Q: The target is nucleoid-associated protein DCK95_05025 from Anaerolineae: MARGQKGLMDSENLMGQMREMQEHLKVAQKELEKEEISADVRGGAIKITFTGAQECKSVEIDPELLKTLDAAALEGLMMDVINKGLDRVRKHTMKKLGPISGMGR

The starting binder is this nanobody: QVQLQESGGGLVQAGDSLRLSCAASGRDIIILNMGWFRQAPGKEREFVAGIVWSDGSTHYADFVKGRFTISRDNVKNTVYLQMNSLKPEDTAVYYCAAIIIQLIGGRLILSLYWGQGTQVTVSS

Predicted structure:
Amino acid sequence: MARGQKGLMDSENLMGQMREMQEHLKVAQKELEKEEISADVRGGAIKITFTGAQECKSVEIDPELLKTLDAAALEGLMMDVINKGLDRVRKHTMKKLGPISGMGR
Amino acid sequence: QVQLQESGGGLVQAGDSLRLSCAASGRDIIILNMGWFRQAPGKEREFVAGIVWSDGSTHYADFVKGRFTISRDNVKNTVYLQMNSLKPEDTAVYYCAAIIIQLIGGRLILSLYWGQGTQVTVSS
């Protein structure tokens, strides 16, 4: 048995704290999976929606915009909206978890 | 990757003071707890002091007896250990430890991290 490792942990309070933290984290993760965060460019003509866990739920492109774009322009707009959406998800997640650290902000 | 960087150890005389620092670094981290453990040669690693990041509450091992003070800088993600009235018995490698959540690819990962350790030697 790893008695030496149990001694290195030194406190059942520490182990109990990690267990409680993990349970709270599971709840937060499930909430993130249900949340939807969107980003758009060109006044909503391209809109992407992610879950809080970074799963892409939808991409919507105005057909009228497509008539005015070549492939390179569309690729640039898609890159912009994808990165904007992922950044919004990350920021939302960090803000949601801020109170856990005791800092809030 | 999450890293803990300790500093402030050294060789001092009995009765002297030292201040240890430990900075946590990494992308998208939230600290839950930080603290200090120590290990003398041939001994098991033992808890020294800890701080709960959520409310700032502090905890000390009995042998500290008011000689050490743990504190934090929330902006720098840094914990400090002010060690006063040092004794030869305090000679050990001091390790920073932290419980940290990291956001990786939409997933929340909770882990216990350890620093490399910093030597404190107190001569009589």

A: Every structure and every effect on binding discussed here is a computer prediction, with nothing measured.

Q: With each chain numbered sequentially, the first step is p.Asn33Gln and p.Gly35Tyr in the binder's CDR1. What happens?

A: The calculation is indifferent, so the starting sequence remains the working design. Gln33 keeps asparagine's hydrogen bond to target Gln17 and also reaches target Met21. Tyr35 rests against target Leu14, where glycine has no steady contact. Together, these additions bring no net gain.

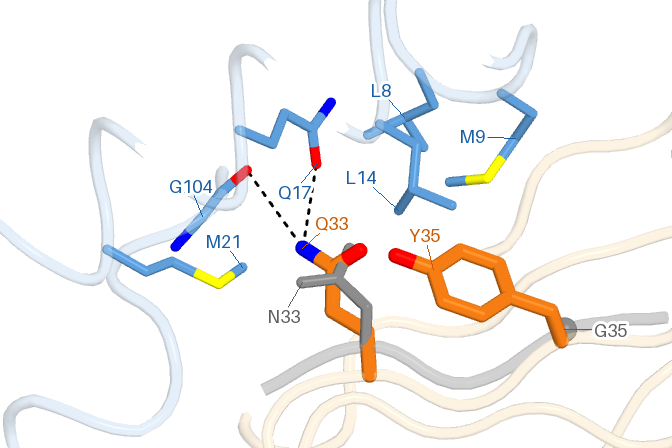
Mutations p.Asn33Gln and p.Gly35Tyr near target Leu14, Gln17 and Met21, with old side chains gray, new ones orange and target residues blue. In every panel, a dashed line is a polar contact in that particular model; a bond that most other predictions lack is treated as absent in the text.

Q: What about p.Ser54Leu in CDR2 with p.Ile99Val in CDR3?

A: The pair is neither favored nor disfavored, and is not kept. Leu54 turns a glancing contact with target Ser101 into packing. The smaller Val99 holds target Met18 but lets go of Leu14 and Met21, so a gain and a loss may cancel.

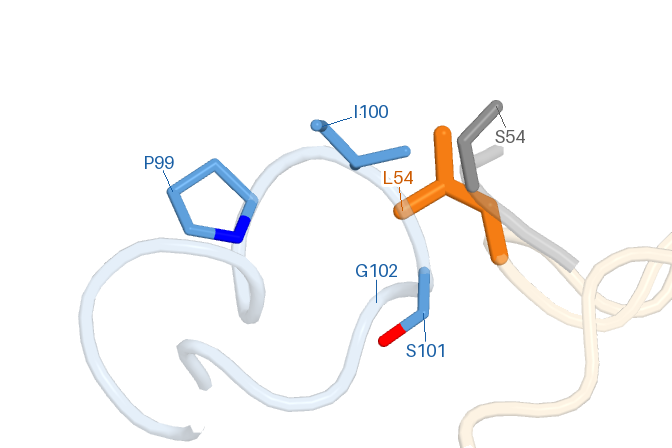
Mutation p.Ser54Leu beside target Ser101 and Gly102.

Q: How do p.Asp28Asn in CDR1 and p.Leu108His in CDR3 fare?

A: They are strongly disfavored by the calculation and dropped. Asn28 loses aspartate's salt bridge to target Arg90 and its packing against Arg90 and Met94. Leu108 lies against target Leu25, Gln29, Leu32 and Leu97, whereas histidine hydrogen-bonds to Gln29 and packs only against Leu97. The binder also shifts. A polar ring may cover this greasy patch poorly, though either mutation could be responsible.

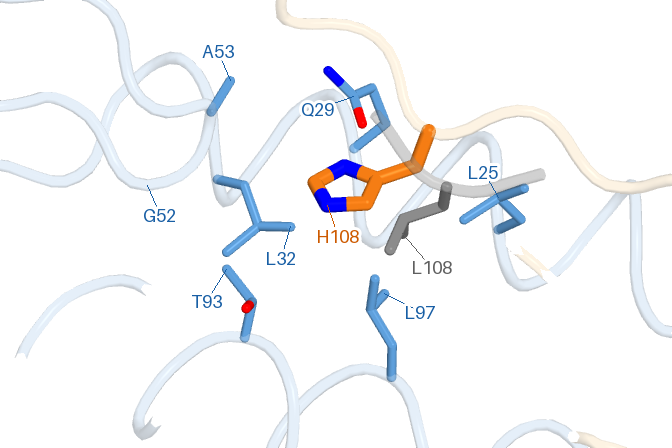
Mutation p.Leu108His among target Leu25, Gln29, Leu32 and Leu97.

Q: And p.Leu108Tyr by itself?

A: It comes out level, leaving the working design unchanged. Tyrosine keeps the contacts with the target's leucines, reaches its Ala53 and Thr93, and hydrogen-bonds to its Gly52 backbone. The pose moves, however: binder Asp28 loses its salt bridge and binder Leu32 leaves target Met21, which may offset the gains.

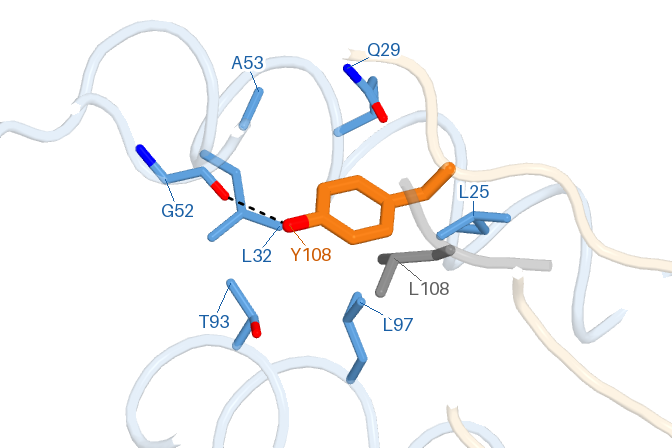
Mutation p.Leu108Tyr with target Leu32, Gly52, Ala53 and Thr93.

Q: What comes of p.Asp28Val and p.Leu32Gly, both in CDR1?

A: The calculation disfavors them heavily, and neither stays. Val28 has no lasting contact with target Arg90 or Met94. Glycine removes the side chain that lies against target Met21 and Ile100, and the binder repositions. Lost packing is a plausible cause, but its share at each position is unknown.

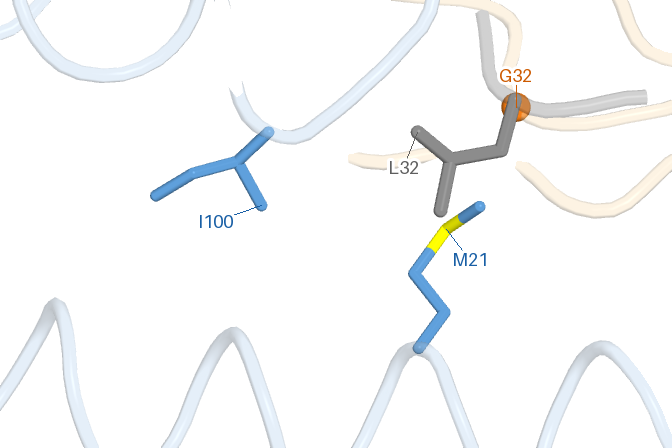
Mutation p.Leu32Gly beside target Met21 and Ile100.

Q: Suppose p.Leu32Asn is paired with p.Ile99Lys?

A: That step is disfavored and set aside. Asn32 trades leucine's packing for a hydrogen bond to the backbone of target Ser101. Lys99 keeps target Leu14 and bonds to Gln17, but gives up Met18 and Met21. Polar groups must shed water to enter an interface, so the new bonds may not repay the lost hydrophobic contact.

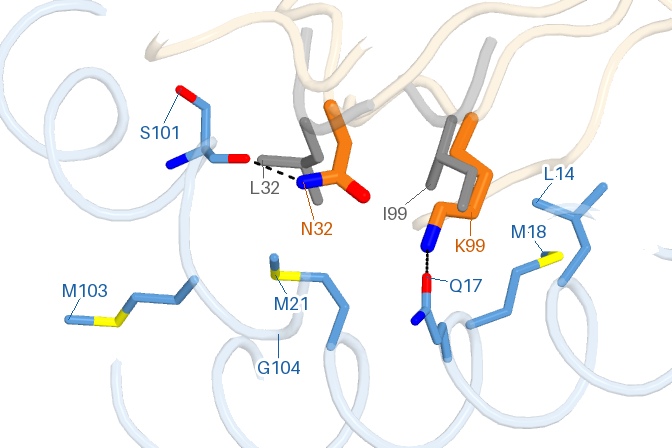
Mutations p.Ile99Lys and p.Leu32Asn with target Leu14, Gln17, Met21 and Ser101.

Q: What does combining p.Gly35Tyr with p.Leu108Tyr do?

A: It is favored by the calculation and becomes the working design. In a shifted pose, Tyr35 reaches target Met9 and Leu14 and hydrogen-bonds to Gln17, none of which glycine does. Tyr108 extends leucine's reach to target Ala53 and Thr93, with hydrogen bonds to Thr93 and the Gly52 backbone. Tyrosine suits such mixed surfaces by offering both a ring and a hydroxyl. Since Tyr108 alone is neutral, as is Tyr35 alongside Gln33, the tyrosines may help each other.

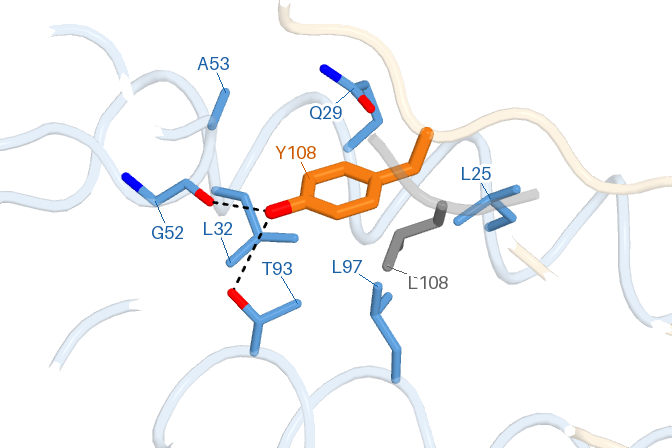
Mutation p.Leu108Tyr among target Leu25, Gly52, Ala53 and Thr93.

Q: On that background, what about p.Arg107His and p.Ser111Pro in CDR3?

A: They are disfavored by a wide margin and discarded. His107 loses arginine's salt bridge to target Glu33, while position 111 only grazes target Met18 before and after. Binder Tyr35 and Tyr108 lose their hydrogen bonds to target Gln17 and Thr93, respectively. Proline may strain the loop's backbone, but that effect cannot be separated from the lost charge.

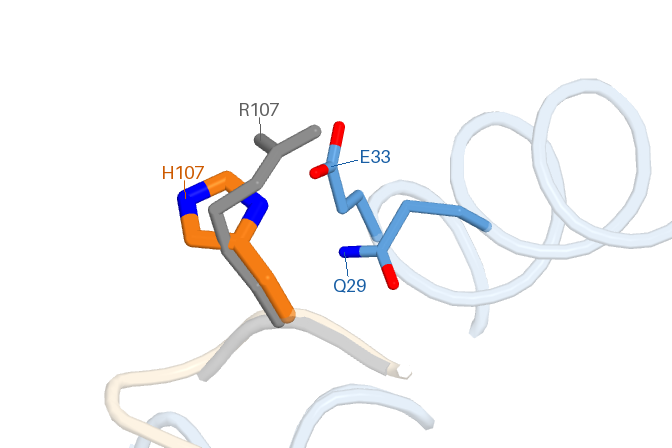
Mutation p.Arg107His near target Gln29 and Glu33.

Q: How about p.Ser54Phe in CDR2 and p.Leu103Phe in CDR3?

A: The calculation has no preference, so the working design stands. Phe54 exchanges serine's hydrogen bonds to target Ser101 for packing along Gly98, Pro99, Ser101 and Gly102. Phe103 adds target Ala53 to leucine's contact with Gln54, but binder Tyr108 loses Ala53. The rings seem mostly to redistribute contact.

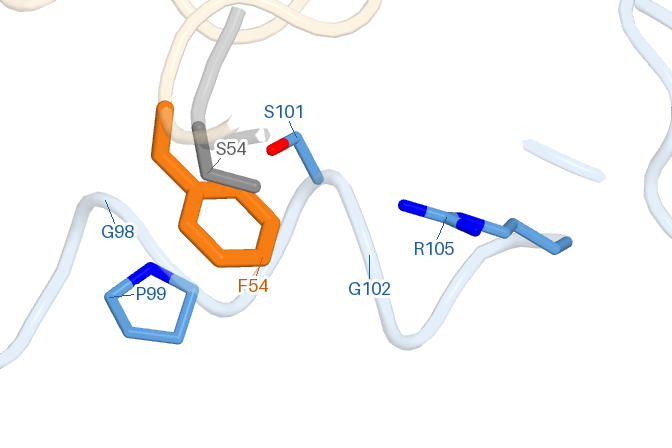
Mutation p.Ser54Phe beside target Gly98, Pro99, Ser101 and Gly102.

Q: What is the effect of p.Ser57Ile alone, in CDR2?

A: It is neutral and is not carried forward. Isoleucine leans on target Arg105, which serine hardly reaches, while binder Asp28 loses its salt bridge to target Arg90. Extra hydrophobic bulk here brings no evident benefit.

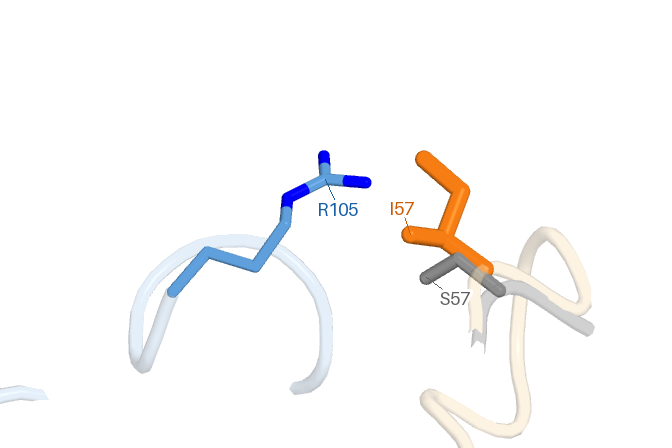
Mutation p.Ser57Ile next to target Arg105.

Q: And p.Asn33Asp in CDR1 with p.Arg107Tyr in CDR3?

A: Neither favored nor disfavored, they leave the working design as it is. Position 33 leaves target Gln17 to bond with Ser101 and the Gly102 backbone and to lie against Met103. Tyr107 forfeits the salt bridge to target Glu33. Either that bridge is dispensable or the new contacts compensate for it.

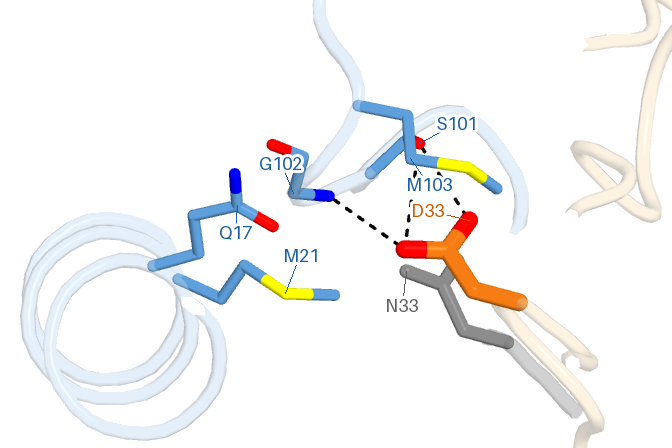
Mutation p.Asn33Asp with target Gln17, Ser101, Gly102 and Met103.

Q: Where does p.Ile30Phe in CDR1 lead?

A: The calculation favors it, and it joins the working design. Phenylalanine keeps isoleucine's contacts with target Thr93, Met94 and Leu97 and extends along that helix to Arg90, which also gains a backbone hydrogen bond from binder Ile29. This lone mutation earns the credit, probably because its ring covers more of the helix. Binder Asp28 loses its salt bridge even as the design improves, so that bridge appears unnecessary.

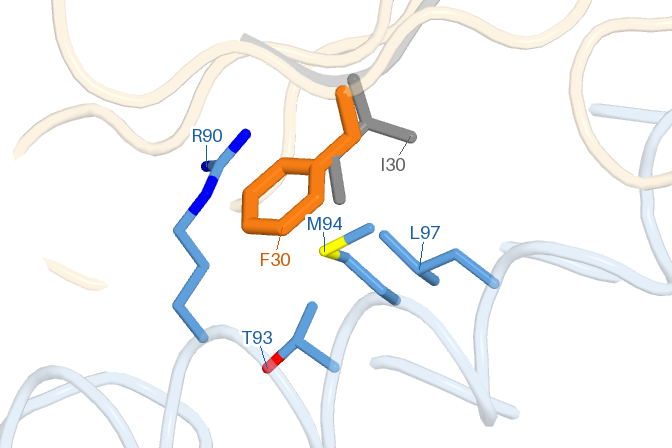
Mutation p.Ile30Phe against target Arg90, Thr93, Met94 and Leu97.

Q: What happens with p.Ile99Phe and p.Ile101Val in CDR3?

A: This step is favored, and both mutations are kept. Ile99 at this point packs only against target Met21, whereas phenylalanine spans Leu14, Gln17, Met18 and Met21. Val101 keeps target Leu97 but releases Leu25. Nearby, binder Phe37 meets target Leu14 and binder Tyr35 bonds to target Gln17. Flexible methionines accommodate aromatic rings well, which may explain the gain, though neither mutation is tested alone.

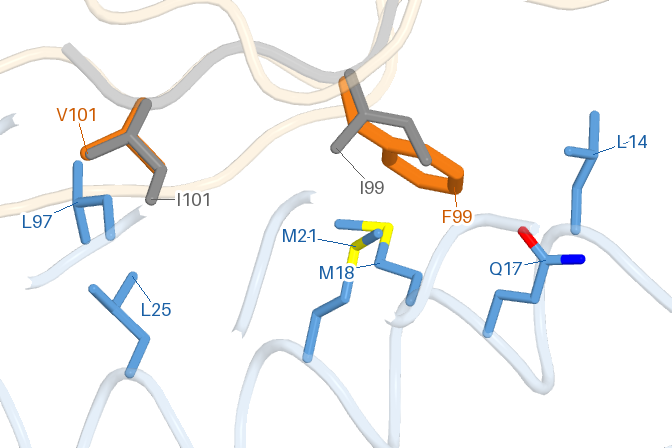
Mutations p.Ile99Phe and p.Ile101Val with target Leu14, Met18, Met21, Leu25 and Leu97.

Q: How do p.Ser111Ile and p.Leu112Trp, further along CDR3, compare?

A: They are disfavored by the calculation and left out. Ile111, like serine, only brushes target Met18, and Trp112 touches target Leu14 as leucine does. Binder Tyr35 and Trp114 lose their contact with Leu14, and binder Leu110 loses its backbone hydrogen bond to target Gln22. The added bulk may displace useful neighbors.

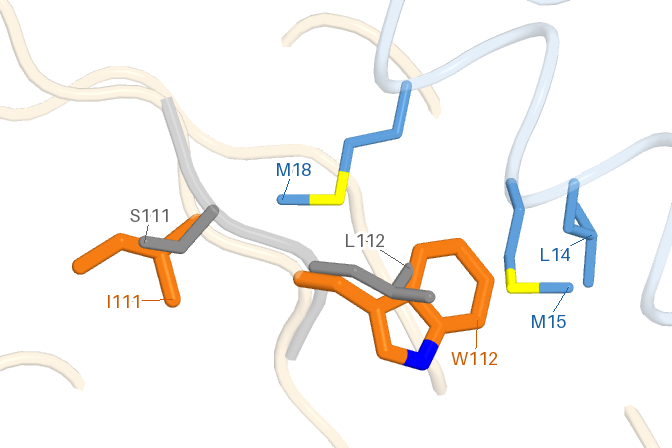
Mutations p.Leu112Trp and p.Ser111Ile near target Leu14, Met15 and Met18.

Q: What about p.Phe99Tyr with p.Leu110Val in the same loop?

A: The pair is strongly disfavored and is not adopted. No reliable pose emerges, so there are no new contacts to explain the result. In the working design, Phe99 covers the target helix from Leu14 to Met21, and Leu110 lies on target Met21 and Gln22. Burying a hydroxyl or shortening the leucine might upset that fit.

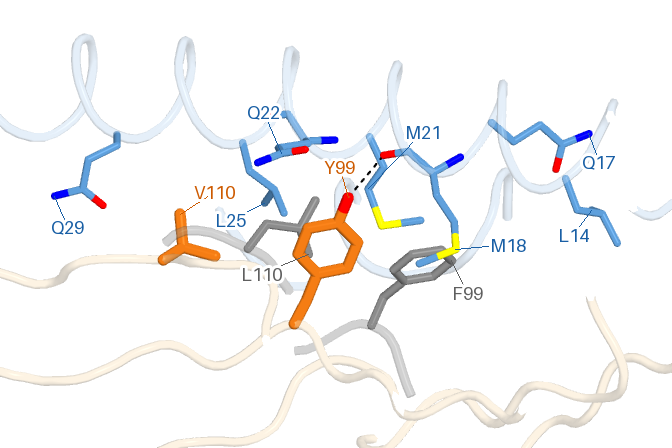
Mutations p.Phe99Tyr and p.Leu110Val with target Leu14, Met18, Met21 and Gln22.

Q: And p.Arg107Asn with p.Leu110Thr?

A: The calculation disfavors these sharply too, so the working design holds. Position 107 makes only fleeting contact either way. Thr110 keeps the backbone hydrogen bond to target Gln22, but its packing moves from Met21 and Gln22 to Gln22 and Leu25. These modest changes hardly explain so large a drop. Both steps that put a short, branched residue at 110 fare badly, hinting that leucine matters, although each includes another mutation.

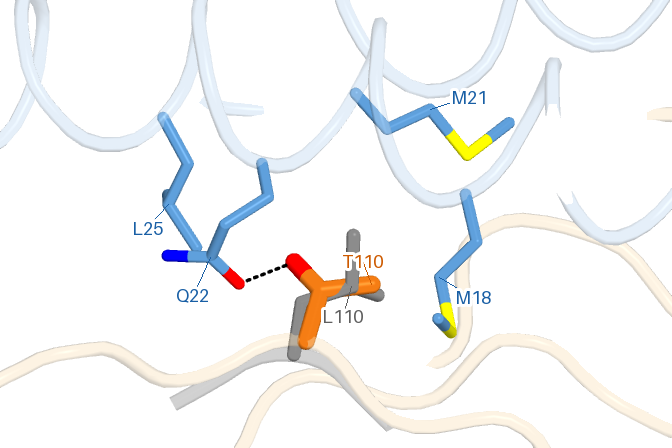
Mutation p.Leu110Thr beside target Met21, Gln22 and Leu25.

Q: What does p.Leu103Ser in CDR3 do on its own?

A: It ties with the working design and is not retained. Serine replaces packing against target Gln54 with a hydrogen bond to it, and binder Tyr108 loses target Ala53. With a polar partner here, either kind of contact seems acceptable.

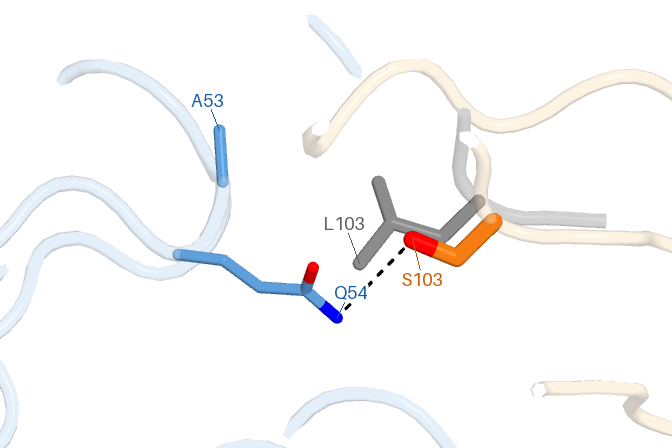
Mutation p.Leu103Ser near target Ala53 and Gln54.

Q: How does p.Leu103Val fare with p.Tyr108Arg?

A: The combination is heavily disfavored by the calculation and dropped. It yields no dependable pose, so any explanation is tentative. Leu103 touches target Gln54, while Tyr108 nestles against target Leu32, Ala53 and Thr93. Because position 103 tolerates serine, a charge in the largely nonpolar site at 108 is the likelier problem, but valine is not ruled out.

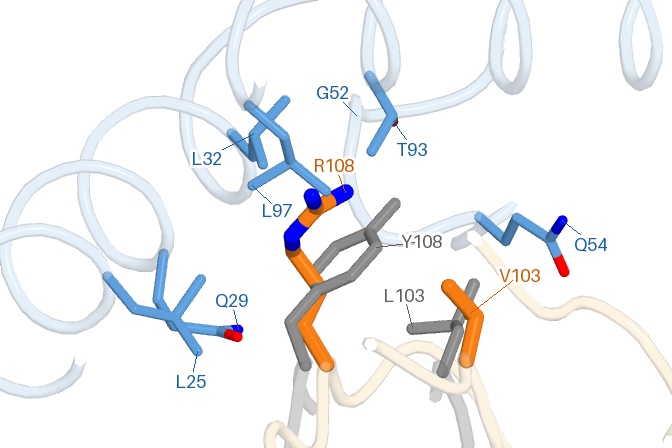
Mutations p.Tyr108Arg and p.Leu103Val laid onto the earlier design's pose, with target Leu32, Gly52, Gln54 and Thr93.

Q: Which design is best overall?

A: The one carrying p.Ile30Phe, p.Gly35Tyr, p.Ile99Phe, p.Ile101Val and p.Leu108Tyr, which the calculation strongly favors over the start: QVQLQESGGGLVQAGDSLRLSCAASGRDIFILNMYWFRQAPGKEREFVAGIVWSDGSTHYADFVKGRFTISRDNVKNTVYLQMNSLKPEDTAVYYCAAFIVQLIGGRYILSLYWGQGTQVTVSS

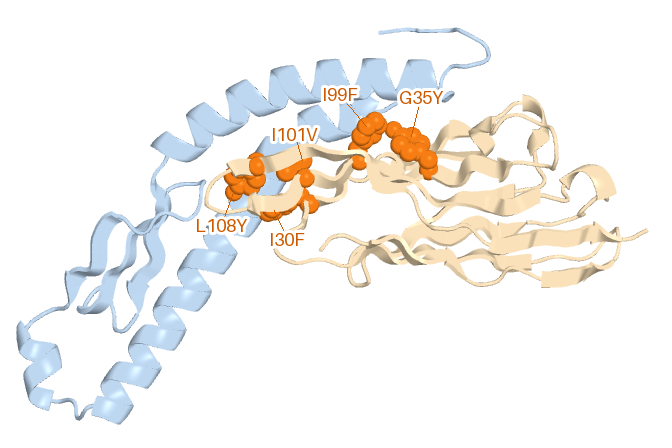
The whole final complex, with the target pale blue, the binder pale orange and side chains that differ from the start as orange spheres.

Q: So what does this target want from a binder?

A: The predictions favor aromatic and hydrophobic side chains across its helices. Binder Phe30, the best isolated gain, covers target Arg90, Thr93, Met94 and Leu97. Phe99, accompanied by the smaller Val101, covers target Leu14, Met18 and Met21, with binder Leu110 alongside. Tyr35 and Tyr108 are favored together, each combining ring packing with hydrogen bonding, the former near target Leu14 and Gln17 and the latter near target Gly52 and Thr93.

In the modelled complex, CDR2 supplies polar contacts, with Ser54 bonding to target Ser101, and Asp55 and Ser57 to target Arg105. Larger hydrophobic residues at binder positions 54, 57 and 103 show no advantage, and the salt bridges from binder Asp28 and Arg107 are absent from the best design.

The cautions all come from paired mutations, so they are less certain. The predictions lean against glycine or asparagine at binder position 32, lysine or tyrosine at 99, histidine or arginine at 108, shorter residues at 110, proline at 111, and added bulk at 111 and 112. Overall, they favor hydrogen bonds that accompany the central hydrophobic packing over those that replace it.